# Substitutions in a minibinder against Small CPxCG-related zinc finger protein

Target, Small CPxCG-related zinc finger protein: MACSLCRSEQLAFPVPDVAREHLPDDRPGAALCTRCLAVEPVDDPPPERPVFSGSIPGFPDGEAGAIVACLFALVDSLALYRAEISALASEAERRGVDVLLLVDRLASTDGVEPYFDVSRRSRQLAQLLYE

Starting minibinder: SFNVKKGTLKAWRDKDGDIHFVLVADNGKEYTEEDFKASGDYDTVMFIPFIALYGDTDDDIKDDAREYFKKRLDIDIEVELDFNN

Structure prediction before any mutation:
Amino acid sequence: MACSLCRSEQLAFPVPDVAREHLPDDRPGAALCTRCLAVEPVDDPPPERPVFSGSIPGFPDGEAGAIVACLFALVDSLALYRAEISALASEAERRGVDVLLLVDRLASTDGVEPYFDVSRRSRQLAQLLYE
Amino acid sequence: SFNVKKGTLKAWRDKDGDIHFVLVADNGKEYTEEDFKASGDYDTVMFIPFIALYGDTDDDIKDDAREYFKKRLDIDIEVELDFNN
């Protein structure tokens, strides 16, 4: 499975119920690019989540990882999806994941080149989530 | 809710530093912040200050505004910004 933006390997997963209501469509699954972190809808996802950290060093595993991936689907339209991103970040925080810290760490990870402007989106995330 | 398909979004900073906007429809009718509040659209009222304060460049802010108005309100806008002091 190849990313439509950079053609790198993708990790397909079922969208968690807790995240589904915050996405702008009814996608049953999503695919996370292991290089650029772009996220695309998937009509027929595998029944089980992959081990995200096996392909993306430091990426959260389990439901938290799936929630963060859903957040990354929206992050390049942050001003539009302020409420949805805030809700997804809150769900990730309940599971021990600091989204802002994670973005900074992923941007510094070899083999990861986020599709979104990390500096711009980190500053906007900080305002949205902590002020 | 306003039955507007095209217009110009004008956004500016006043003398006290507060961010304001008006939507000028292509027929010349103006929809103010108060009109958006009265229609129950508080999300747009909060959106404009957010992009004015936390956007990087005027071009980025205009891009965010065009995306928002198209996707949330189904309005094609031109954007005029005056945030300089």

All structures and binding outcomes described here were computed, and none was measured.

## F50K and I51F

The first mutant combined F50K with I51F and heavily underperformed the starting design in silico. In binder helix 2, F50 had rested against target L78, A79 and R82, while I51 only grazed target A79. The mutant could not be placed reliably on the target, perhaps because a charged lysine suited that largely nonpolar contact poorly.

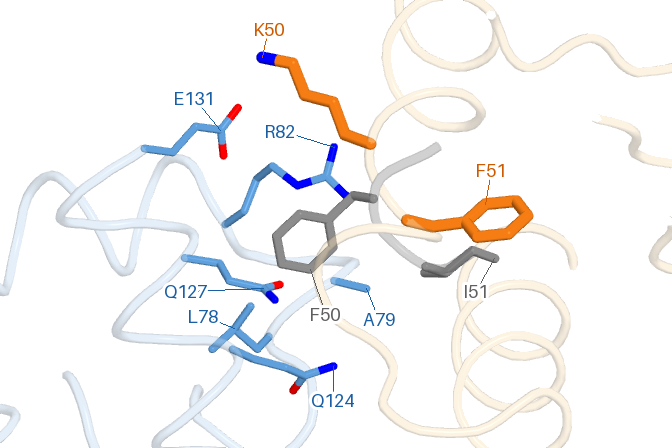
F50K and I51F, with old side chains in gray, new ones in orange and target residues, including L78, A79 and R82, in blue. The close-ups each come from a single predicted structure, whose polar contacts are dashed; the text follows the consensus of the predictions, so the two can differ.

## L53W and E67F

Together, L53W and E67F were predicted to be very damaging. Binder L53 had no lasting target contact, but E67, in helix 3, hydrogen-bonded to target S77 and lay against target L80. No dependable complex emerged. Phenylalanine cannot form that hydrogen bond, although the bulky tryptophan may also have disturbed the binder.

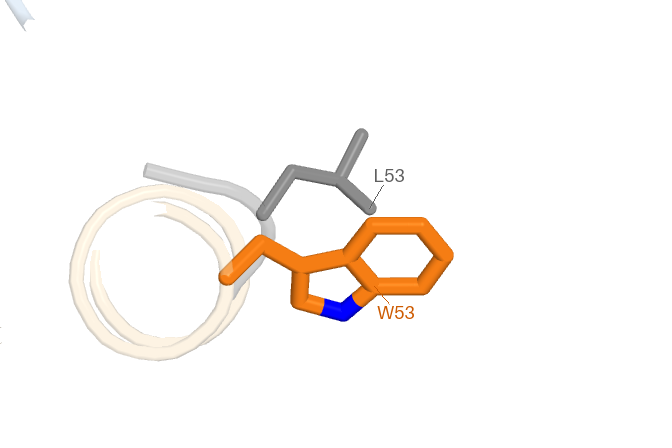
L53W, with no target residue near enough to be drawn.

## D43N and F47Q

D43N with F47Q was expected to hurt binding badly. Binder D43 had held target R82 through a salt bridge and a backbone hydrogen bond, and binder F47 had covered target A79 and R82. The binding mode became uncertain, plausibly because both a charge and an aromatic surface vanished from beside the same arginine.

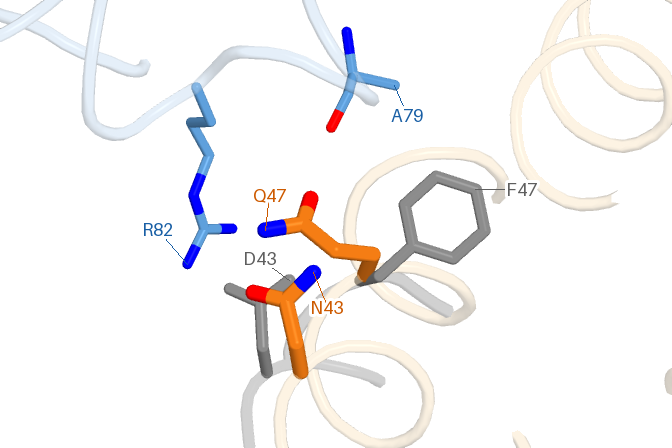
D43N and F47Q beside target A79 and R82.

## F50Y and D60K

For F50Y plus D60K, the predicted effect was strongly negative, and no clear binding geometry remained. D60, in binder helix 3, had formed a salt bridge with target R120, which lysine would probably repel. Tyrosine at binder position 50 also brought a hydroxyl toward target L78 and A79, so either substitution could have been responsible.

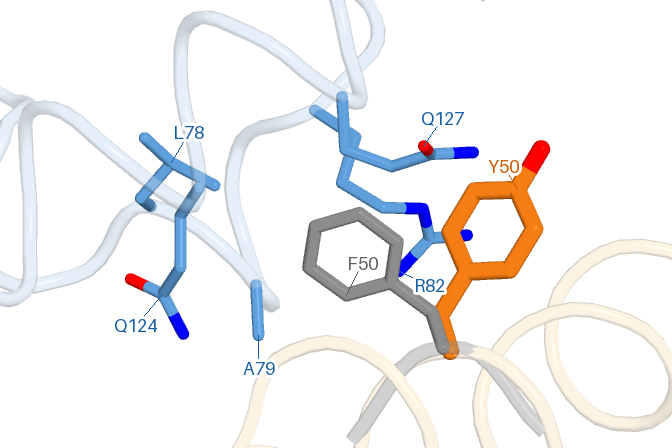
F50Y laid onto the earlier design's pose, near target L78, A79 and R82.

## F50R and R66K

The mutant carrying F50R and R66K underperformed by a wide margin in silico and lacked a trustworthy placement. Binder R66 had made no persistent target contact, and lysine preserved its charge. The likelier culprit was therefore F50R, which replaced a ring next to target R82 with another positive charge.

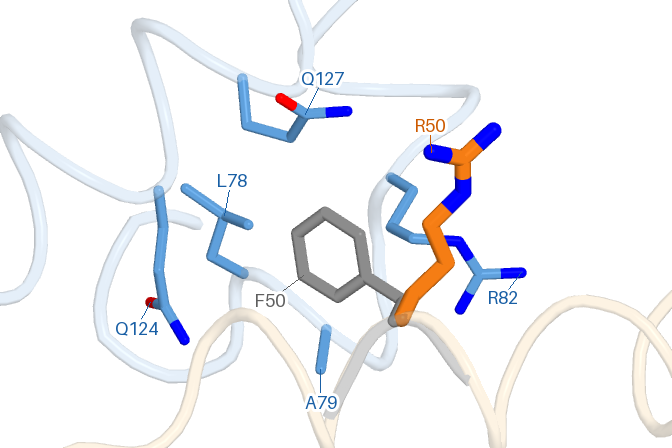
F50R overlaid on the earlier design's pose, with target L78, A79 and R82.

## F47L and R72P

F47L and R72P were predicted to weaken binding sharply. Binder R72 had lain against target L80, hydrogen-bonded to its backbone and formed a salt bridge with target E84. Proline cannot supply those polar contacts and may have distorted helix 3, while leucine offered less surface than binder F47. The mutant's own contacts could not be established.

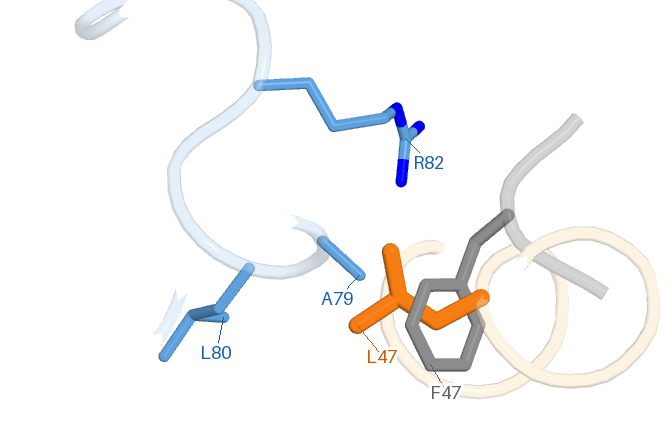
F47L near target A79, L80 and R82.

## D43E and E67G

Pairing D43E with E67G had a large negative predicted effect, so the starting sequence remained the working design. Glutamate kept the charge facing target R82 but lengthened the reach. Glycine removed the side chain that had met target S77 and L80, and it tends to destabilize helices, which might explain why no convincing complex formed.

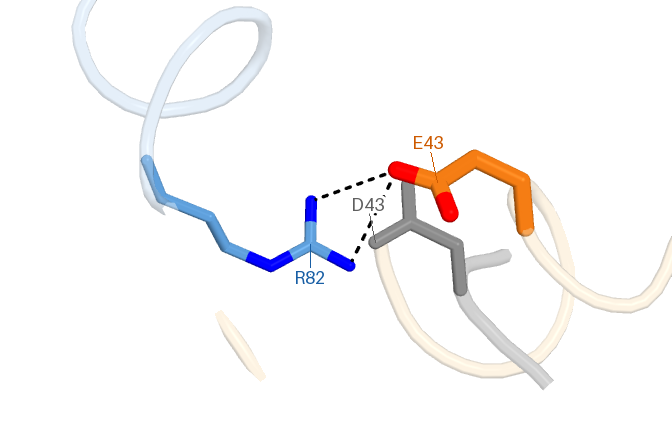
D43E next to target R82.

## K37E and I51F

With K37E and I51F, the binder far outperformed the start in silico and became the working design. Position 37, in binder helix 1, had no stable target contact before or after. Whereas I51 had only brushed target A79, F51 lay against target R123, Q124 and Q127.

The binder also shifted. Its T44 now touched and hydrogen-bonded to target R82, while its D43 lost the salt bridge and backbone hydrogen bond there. Target L78 passed from binder F50 to F47. The new ring plausibly favored this arrangement, although K37E could have contributed, and I51F had not sufficed alongside F50K.

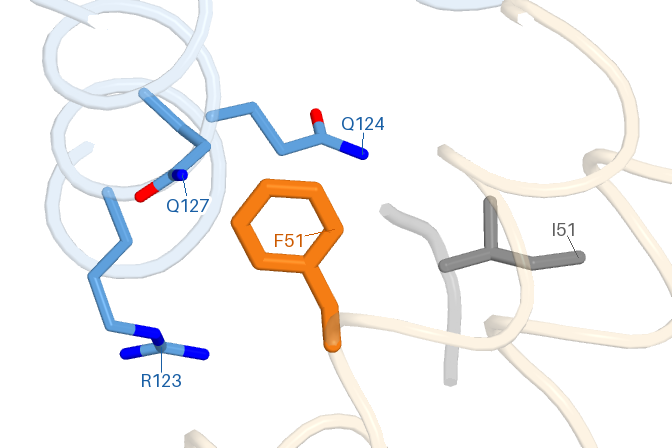
I51F with the old binder laid onto the new pose, beside target R123, Q124 and Q127.

## F51I and D56E

The reversion F51I, combined with D56E, was predicted to be highly damaging relative to the new working design. In the binder's loop, D56 had formed salt bridges with target R120 and R123, whereas E56 merely touched R120. I51 again only skimmed target A79, and the binder shifted, restoring the salt bridge from its D43 to target R82. Binder T44 lost R82, and binder F47 lost target L78. This suggested that position 51 influenced the pose, though the lost salt bridges could also explain the decline.

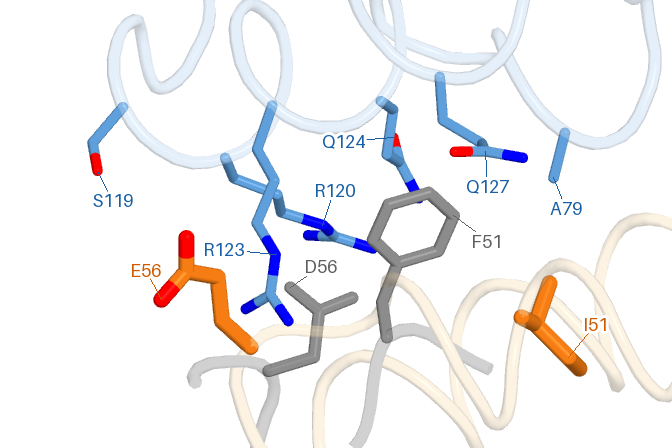
F51I and D56E among target A79, R120, R123, Q124 and Q127.

## D43Y and D56S

D43Y and D56S were expected to hurt considerably, and the mutant had no well-defined position on the target. Binder D43 by now hardly reached target R82. The more obvious loss was at binder position 56, where neutral serine could not replace the salt bridges to target R120 and R123.

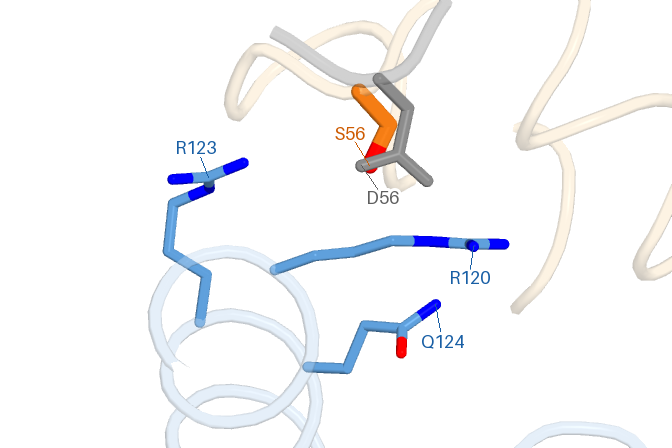
D56S with target R120, R123 and Q124.

## Y54Q and Y68V

Y54Q with Y68V underperformed severely in silico. Binder Y54 had made a backbone hydrogen bond to target R123, whereas Q54 touched and hydrogen-bonded to target Q127. Binder V68 kept Y68's contact with target L80 and added A79, and binder D56 gained a hydrogen bond to target Q124. However, binder T44 and F47 let go of target R82 and L78, respectively, and those losses may have outweighed the gains.

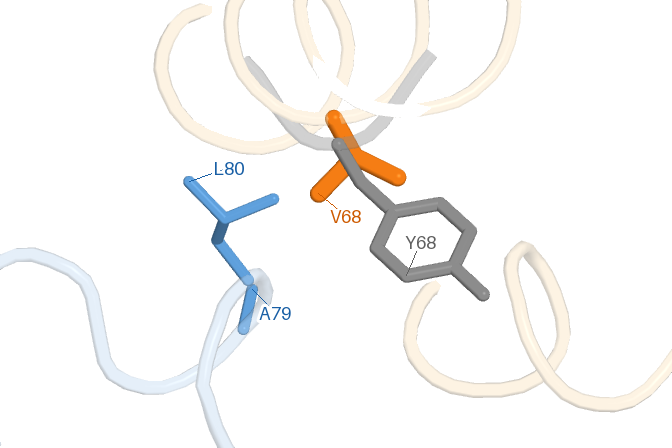
Y68V beside target A79 and L80.

## F50K and F51Q

F50K and F51Q together were predicted to be advantageous, and this mutant, still carrying K37E, became the working design. Binder F50 had leaned on target Q127, but K50 made no sustained contact. Binder Q51 only grazed target R123, Q124 and Q127, where F51 had sat closely, while binder Y54 gained contact with Q127.

These contacts did not readily explain the improvement. Lysine may have been acceptable here, unlike in the first mutant, because position 50 had moved away from target L78 and A79.

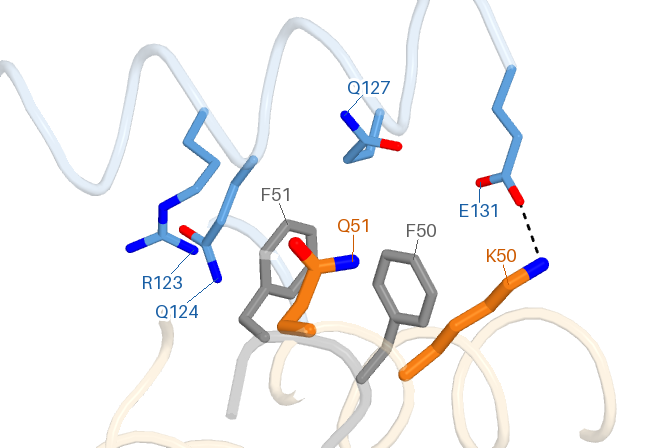
F50K and F51Q near target R123, Q124, Q127 and E131.

## Q51L and Y54W

The predicted effect of Q51L plus Y54W was steeply negative. Binder Y54 had provided a backbone hydrogen bond to target R123 and rested on target Q127, while Q51 made only light contact. Tryptophan may have been too large, but without a reliable complex this remained a guess.

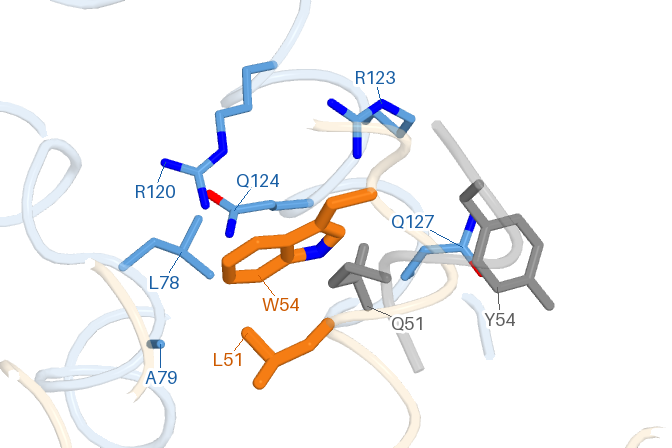
Q51L and Y54W laid onto the earlier design's pose, with target residues including R123, Q124 and Q127.

## F47L and R72W

Combining F47L with R72W was predicted to weaken binding greatly, leaving the binder's placement unresolved. Binder F47 had nestled among target L78, R82, Q124, Q127 and L128, a space leucine probably filled less well. Tryptophan at binder position 72 also gave up the charge that had paired with target E84.

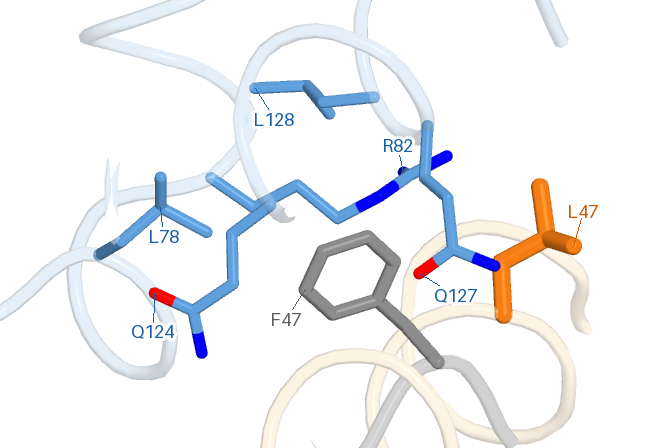
F47L among target L78, R82, Q124, Q127 and L128.

## T44Y and Y68W

The T44Y and Y68W mutant underperformed in silico, though less drastically. Binder Y44 lay against target R82 without T44's hydrogen bond, and binder W68 touched target L80 as Y68 had. Binder D43 gained a backbone hydrogen bond to R82 and binder Q51 a hydrogen bond to target Q127, but F47 lost target L128. The larger rings may have spoiled the fit.

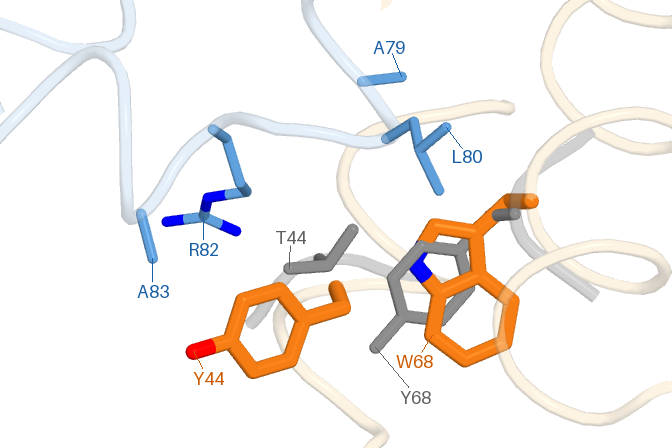
T44Y and Y68W with target A79, L80, R82 and A83.

## D64N and Y68F

D64N and Y68F were expected to hurt a great deal, and no credible complex resulted. Binder D64 had touched target A79, formed a salt bridge with target R120 and hydrogen-bonded to target Q124. Losing its charge seemed the likelier cause, although removal of the binder's Y68 hydroxyl was not tested separately.

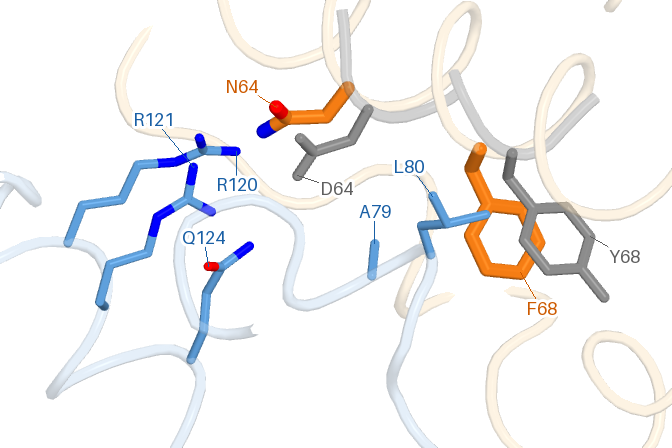
D64N and Y68F laid onto the earlier design's pose, near target A79, L80, R120 and Q124.

## The resulting design

The best design overall carried K37E, F50K and I51Q, and it far outperformed the start in silico.

Final sequence: SFNVKKGTLKAWRDKDGDIHFVLVADNGKEYTEEDFEASGDYDTVMFIPKQALYGDTDDDIKDDAREYFKKRLDIDIEVELDFNN

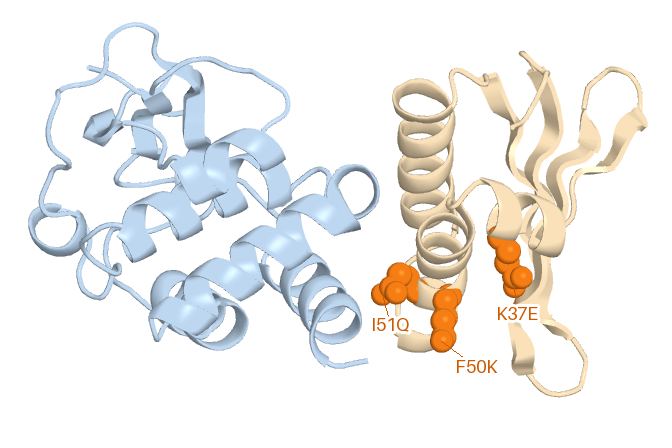
The whole final complex, with the target in pale blue, the binder in pale orange and side chains that differ from the start as orange spheres.

## What the predictions favored

On binder helix 2, the predictions favored phenylalanine at 47 against target L78, R82 and L128, a small hydrogen-bonding residue at 44 for target R82, and tyrosine at 54 beside target R123 and Q127. Binder I48 covered target A79, and positions 50 and 51 could both be polar once the pose had shifted.

Aspartates at binder positions 56, 60 and 64 engaged target R120, with D56 also reaching target R123. On helix 3, binder E67, Y68, K71 and R72 surrounded target L80, with E67 hydrogen-bonding to target S77 and R72 pairing with target E84.

Mutants that removed these charges, shrank binder F47 or put bigger rings at 44, 54 or 68 were disfavored. Because substitutions always came in pairs, each single-position preference remained an inference.